Design review of a minibinder for a Rhizoctonia solani DRBM domain-containing protein

The site on this target, a DRBM domain-containing protein from Rhizoctonia solani, mixes greasy and charged chemistry across loops and a short helix. A binder must cover phenylalanine and leucine side chains while accommodating a glutamate, a lysine and exposed backbone.

Target sequence: MPKHTEYIFKTPVGDLTYSAQLQEWANHYAVNLGWVENCVQINGTTEWRVYPTIQGHHFEQFQGKAGGTRAARQNSAQMIIKSPGTLDNAKTLKPSPPISRAR

Starting binder, a helical protein of 79 residues: SRREEKELFEREMRAFYREKFPELPSREARREFREQYRIMRRDLRRAFREGNPEDVPLLFGLFFNFMQGQFNRLYEAAQ

Here is the predicted structure of the unmutated complex.
């Protein structure tokens, strides 16, 4: 039987977090997924701000915020996954040349 | 033209923002909407500067659609 070609997002259970599913989506469609991570100080408290890049494009509109990077990334992944039509269209972006290996 | 397309997209973003900003009932919602508008504008300007020109209309549509959704969320949360 032919395999299904659509990736289906599911409600997170255990290790199947939103951020893990976004990486699976990227692998499924051969899309280059990256993350930009920053922090700021707000009244002595660290706030992490994380957003994805897709095919090299910055999707800062989907920035997640939290006290740690993992939670901020999870919040960001949830935001972009739940944005109607966003990932369906983003998978059609042209690939950018990858950044050379870290030097 | 690419310059005319950029000016059109920026005009559309600004018109939407000016129409929707005063509809938000709280200062917190308005502040967050303004922050998101500034981020959307930055993302689109990066795409114009560094992106494949064929992708820019698609990216504009994605970003604009997200902003419409964010308005709805902020409006409902401020009820």

All structures and outcomes here are computed predictions, with no binding measurements behind them. Each candidate carries mutations in the template, the best binder so far.

Candidate 1. Aspartate 43 to phenylalanine, glutamate 50 to glycine and leucine 62 to phenylalanine together reduce predicted binding. In the template, Asp43 hydrogen-bonds to the backbone of target Glu60 and Gln61, and Leu62 rests on target Phe59, Thr86 and Asn89. The candidate cannot be placed reliably, leaving the cause open.

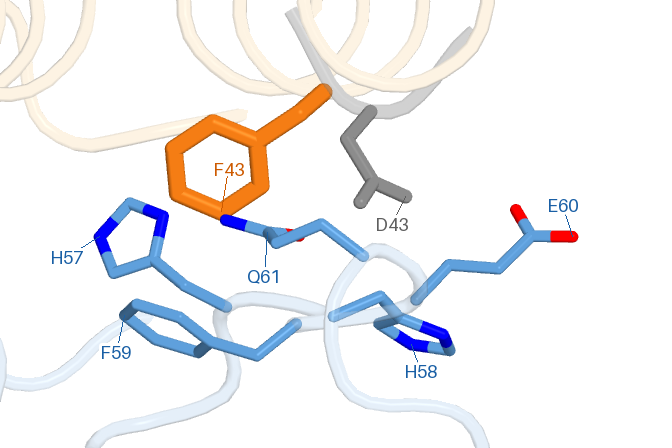
Aspartate 43 (gray) to phenylalanine (orange), with target residues His57 through Gln61 in blue. These views use one predicted model apiece and draw its polar contacts as dashes; the discussion ignores those that don't recur across predictions.

Candidate 2. With glutamate 4 to alanine and aspartate 55 to alanine, predicted affinity falls. Binder Glu4 has no lasting contact, whereas Asp55 meets target Leu93 and hydrogen-bonds to the backbone of target Lys94. Losing that bond may matter, though the new arrangement is uncertain.

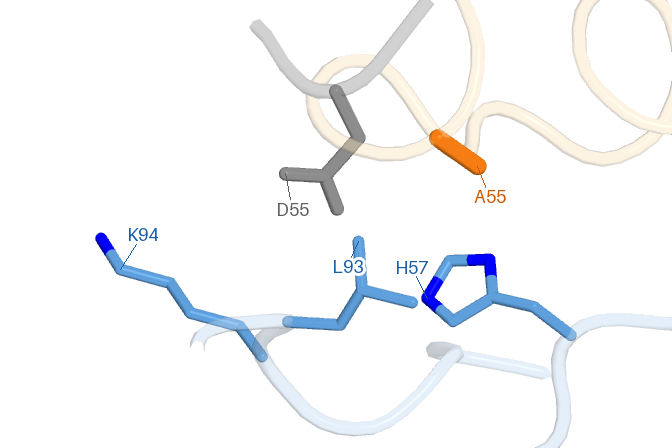
Aspartate 55 to alanine, beside target Leu93 and Lys94.

Candidate 3. Glutamate 35 to tyrosine plus leucine 62 to tryptophan is predicted to bind far worse. No dependable complex emerges, but binder position 35 lies outside the interface, so the bulky indole crowding target Phe59 is a plausible cause.

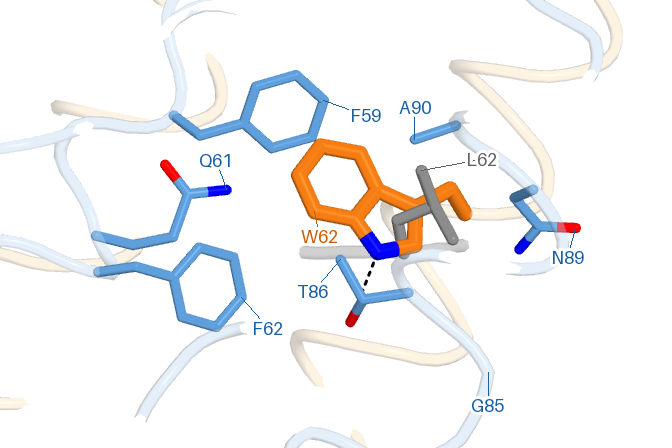
Leucine 62 to tryptophan, near target Phe59, Thr86 and Asn89.

Candidate 4. Combining glutamate 54 to methionine, leucine 59 to lysine and phenylalanine 63 to methionine sharply decreases predicted affinity. Template Glu54 contacts target Lys94, while Leu59 and Phe63 cover target Phe59. Burying a charge there is probably costly, but the new contacts are unresolved.

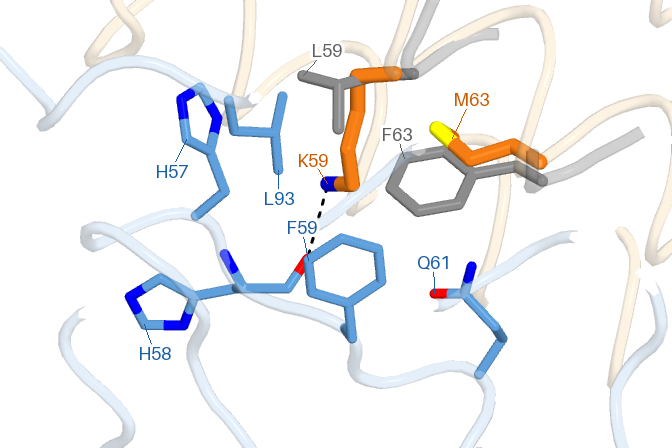
Leucine 59 to lysine and phenylalanine 63 to methionine, with target His57, Phe59 and Leu93.

Candidate 5. Aspartate 55 to alanine with leucine 62 to phenylalanine greatly reduces predicted binding. The pair removes the group bonded to target Lys94 and enlarges the side chain facing target Phe59. Their effects cannot be separated, and the placement is unreliable.

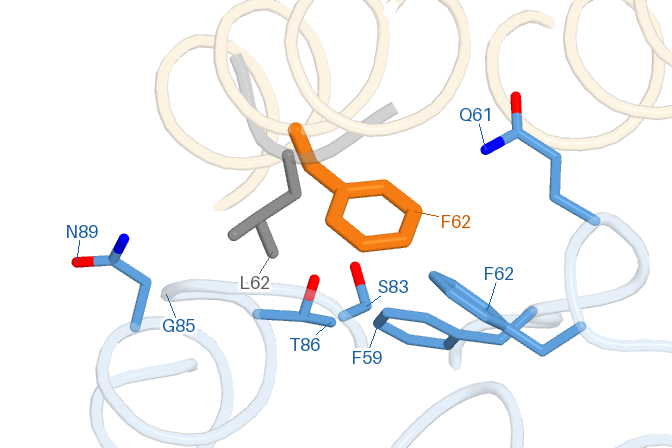
Leucine 62 to phenylalanine, overlaid on the template's pose near target Phe59 and Thr86.

Candidate 6. After isoleucine 39 to histidine, methionine 40 to tyrosine and asparagine 65 to tyrosine, predicted affinity falls steeply. Template Ile39 and Met40 lie against target Gln61, and Asn65 grazes target Pro84. The rings may fit poorly, though no trustworthy structure shows how.

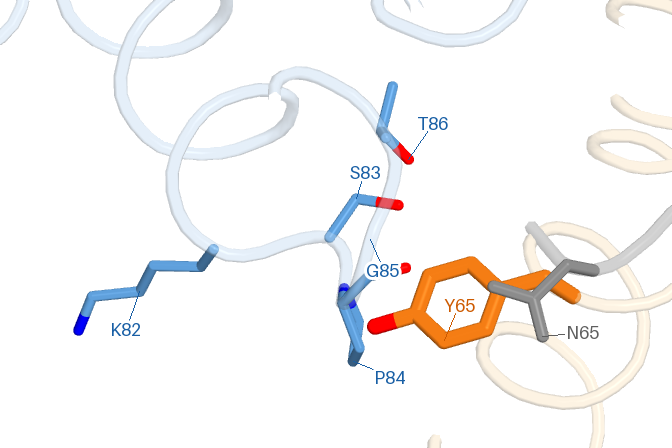
Asparagine 65 to tyrosine, overlaid on the template's pose near target Pro84 and Gly85.

Candidate 7. Aspartate 55 to tyrosine with leucine 62 to proline is predicted to bind much more weakly. Its position on the target is unclear. Tyrosine probably forfeits the bond to target Lys94, and proline may distort the binder's third helix.

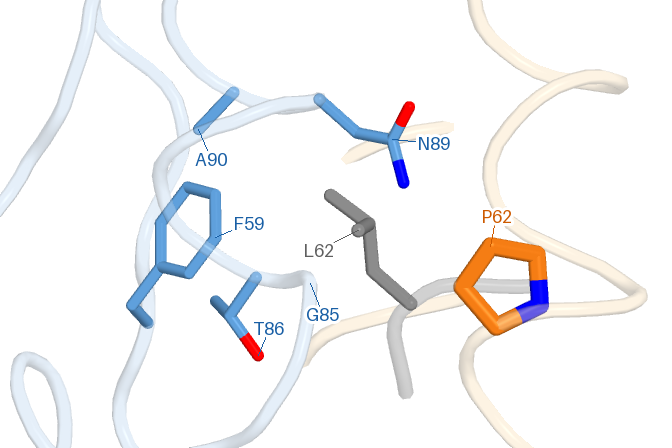
Leucine 62 to proline, overlaid on the template's pose near target Phe59 and Asn89.

Candidate 8. With aspartate 43 to serine, leucine 58 to serine and glycine 69 to asparagine, predicted affinity rises. The new residues make only glancing contacts, and the binder loses Arg46's salt bridge to target Glu60 and some packing on target Phe59. Relieving repulsion between binder Asp43 and target Glu60 may outweigh these losses, though no mutation is isolated. All three enter the template.

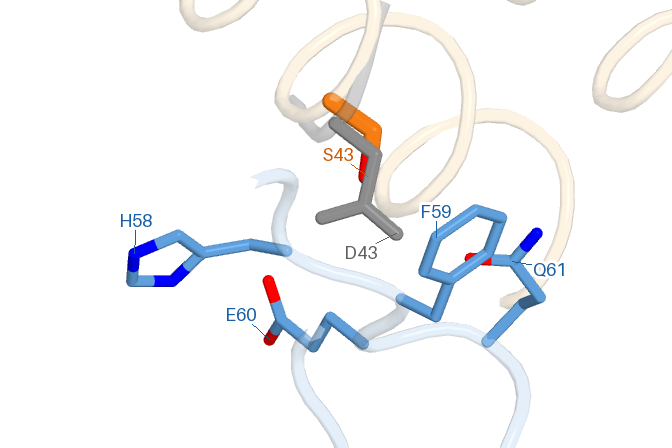
Aspartate 43 to serine, beside target Glu60 and Gln61.

Candidate 9. Asparagine 65 to leucine and asparagine 69 to glycine strongly reduce predicted binding. Both asparagines skim target Pro84 in the template; now the leucine lies on target Gly85 and the glycine has no stable contact. This loop may prefer amides, which can hydrogen-bond to backbone.

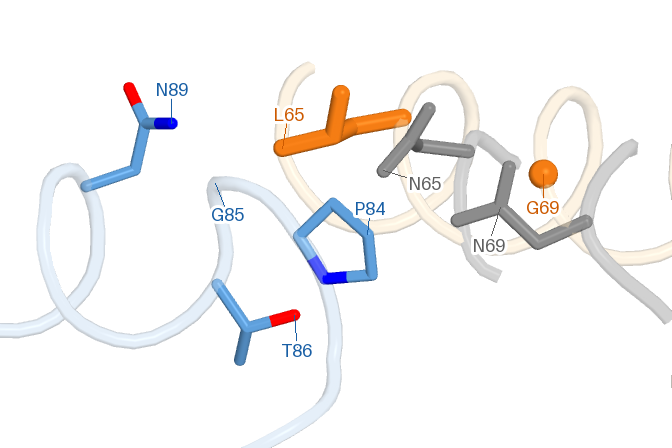
Asparagine 65 to leucine and asparagine 69 to glycine, near target Pro84 and Gly85.

Candidate 10. Proline 22 to alanine with serine 43 to phenylalanine improves predicted binding, and both are kept. Binder position 22 stays outside the interface, while Phe43 spreads over target His57, His58, Phe59 and Gln61, the likelier source of the gain. Binder Arg46 regains its salt bridge and Asn69 bonds to the backbone of target Pro84, although binder Ile39 leaves target Glu60. Candidate 1 may therefore have suffered from its other mutations.

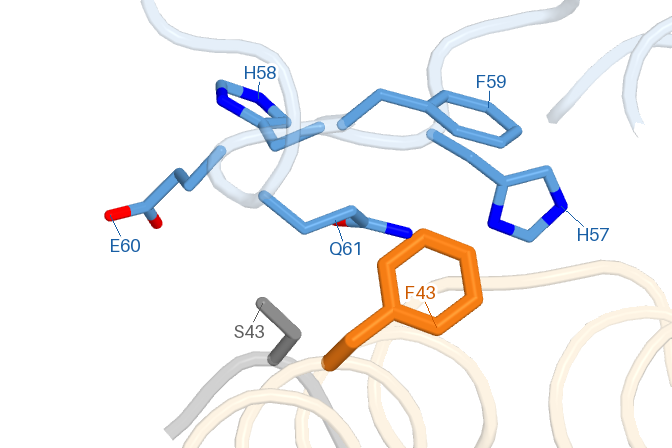
Serine 43 to phenylalanine, with target His57 through Gln61.

Candidate 11. Serine 26 to threonine, aspartate 55 to alanine and asparagine 72 to arginine bring a large decrease in predicted affinity. Of these binder positions, only 55 engages the target in the template, again suggesting the bond to target Lys94. The resulting complex is too uncertain to confirm this.

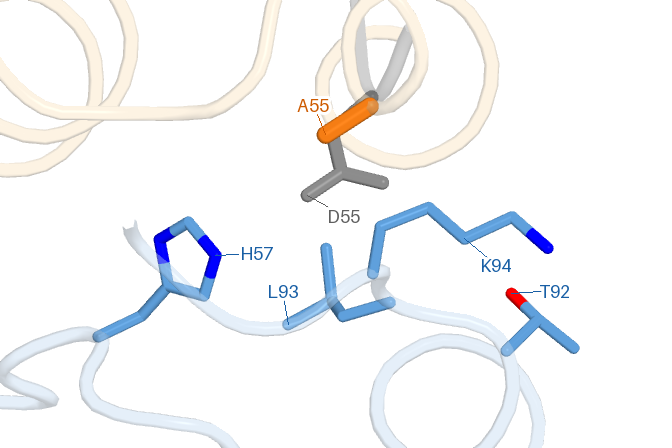
Aspartate 55 to alanine, near target Thr92, Leu93 and Lys94.

Candidate 12. Leucine 8 to alanine plus leucine 62 to phenylalanine is predicted to bind much worse. The ring reaches target Gln61 and Phe62 but abandons target Asn89, Ala90 and Leu93, suggesting a poorer fit. Binder position 8 makes no target contact, although it could affect folding.

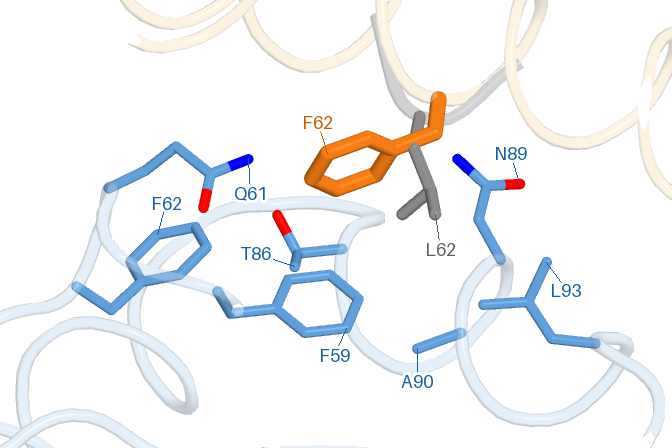
Leucine 62 to phenylalanine, among target Phe59, Phe62, Asn89 and Leu93.

Candidate 13. With methionine 40 to tyrosine, phenylalanine 43 to tyrosine and arginine 46 to histidine, predicted affinity falls sharply. Template Met40 and Phe43 contact target Gln61, while Arg46 bonds to target His58 and Glu60. Shorter, mostly neutral histidine is unlikely to keep that salt bridge, but no reliable structure apportions the loss.

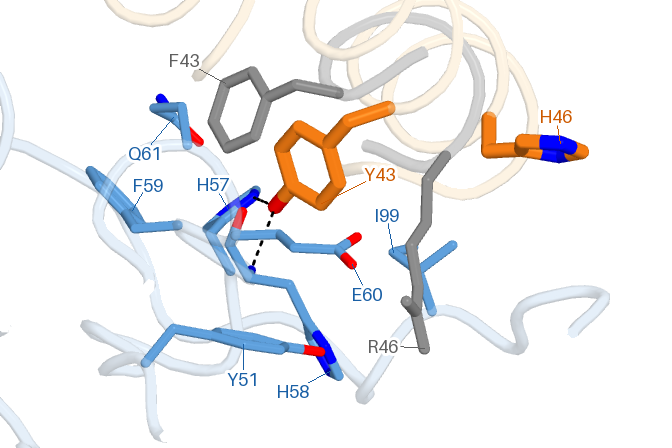
Phenylalanine 43 to tyrosine and arginine 46 to histidine, near target His58, Phe59 and Glu60.

Candidate 14. Glycine 61 to alanine with asparagine 72 to glutamate is predicted to bind more tightly and becomes the template. Contacts do not explain this: binder position 61 still only brushes target Asn89, and 72 has no steady partner. Alanine may stabilize the helix.

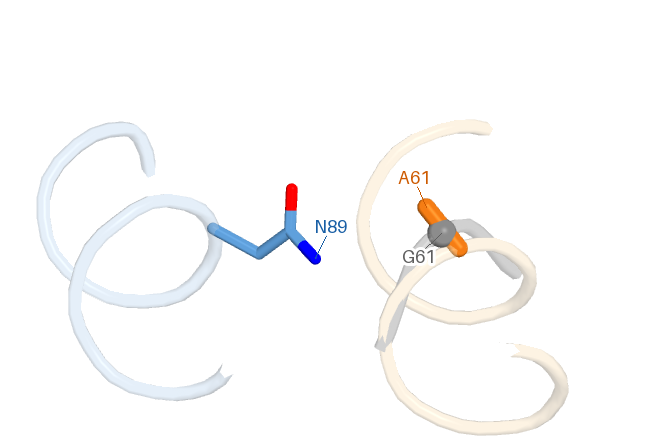
Glycine 61 to alanine, beside target Asn89.

Candidate 15. Glutamate 50 to glycine, leucine 62 to phenylalanine and glutamine 70 to glutamate greatly reduce predicted binding. Contacts at binder positions 50 and 70 are unchanged. The ring shifts as in candidate 12 and binder Leu59 loses target His57, suggesting disturbed packing.

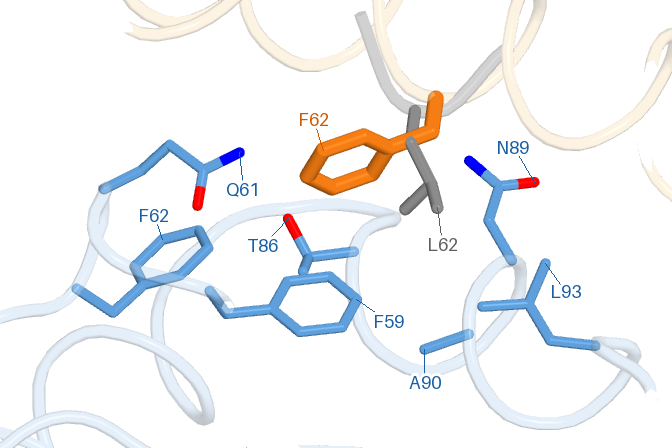
Leucine 62 to phenylalanine, with target Phe59, Gln61 and Thr86.

Candidate 16. Pairing glutamate 50 to glycine with aspartate 55 to alanine makes predicted affinity fall steeply. Binder Ala55 lets go of target Leu93 and Lys94, while binder Asn52 loses target Lys94 and Leu59 loses target His57. This edge of the interface appears to loosen.

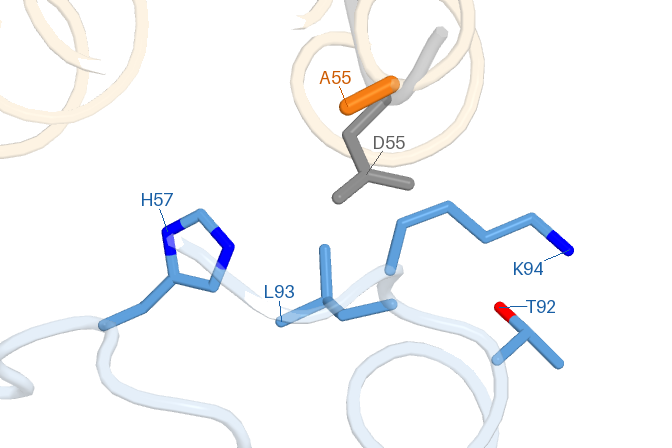
Aspartate 55 to alanine, with target His57, Leu93 and Lys94.

Candidate 17. Aspartate 55 to alanine and leucine 62 to phenylalanine, repeated on this template, are predicted to bind far more weakly. Here the ring keeps most of leucine's partners, and binder Ser58 takes over the backbone bond to target Lys94. That apparently cannot offset the losses, which include binder Arg42's salt bridge to target Glu60.

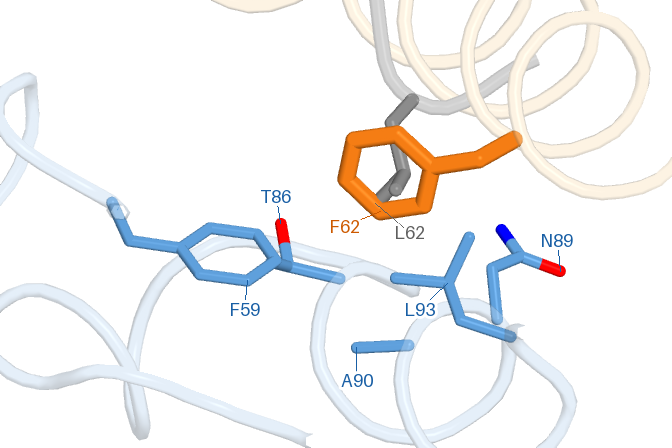
Leucine 62 to phenylalanine, among target Phe59, Asn89, Ala90 and Leu93.

Candidate 18. When glutamate 4 to alanine and aspartate 55 to alanine recur, predicted affinity decreases greatly. Binder position 4 remains outside the interface, while Ala55 trades target Leu93 and Lys94 for a faint contact with target His57. The lost hydrogen bond is again a likely cause.

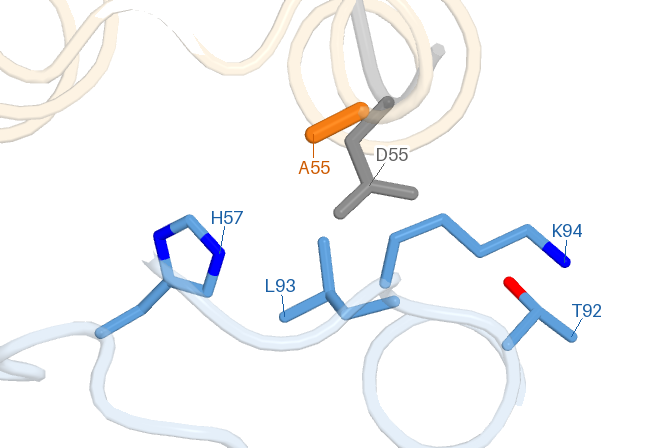
Aspartate 55 to alanine, near target His57 and Lys94.

Candidate 14 is the best design overall and is predicted to bind far better than the start. It carries proline 22 to alanine, aspartate 43 to phenylalanine, leucine 58 to serine, glycine 61 to alanine, glycine 69 to asparagine and asparagine 72 to glutamate.

Final sequence: SRREEKELFEREMRAFYREKFAELPSREARREFREQYRIMRRFLRRAFREGNPEDVPSLFALFFNFMQNQFERLYEAAQ

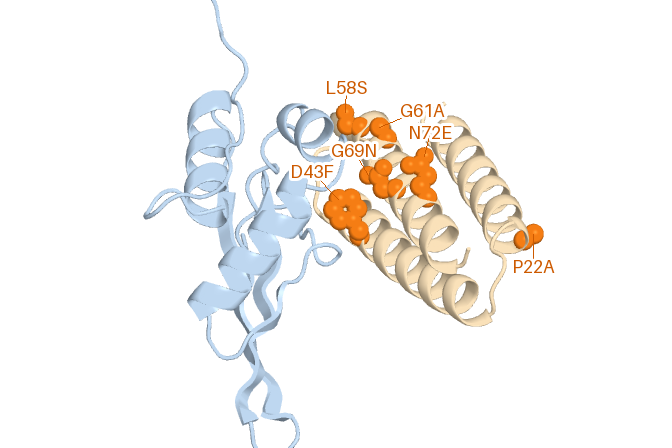
The final complex, with the target pale blue, the binder pale orange and side chains that differ from the start as orange spheres.

On the binder's second helix, the predictions favor phenylalanine at 43 against target His57 through Phe59, arginines at 42 and 46 paired with target Glu60, and nonpolar residues at 39 and 40 against target Gln61. On the third helix, they favor aspartate at 55 for the backbone of target Lys94, leucines at 59 and 62 around target Leu93, and asparagines at 65 and 69 for the backbone of target Pro84.

Because mutations always come in groups, these preferences are inferences, best supported at binder positions 55 and 62. The predictions argue against removing the aspartate at 55, placing an aromatic ring or proline at 62 and, more tentatively, burying a charge at 59 or setting an acid at 43 beside target Glu60.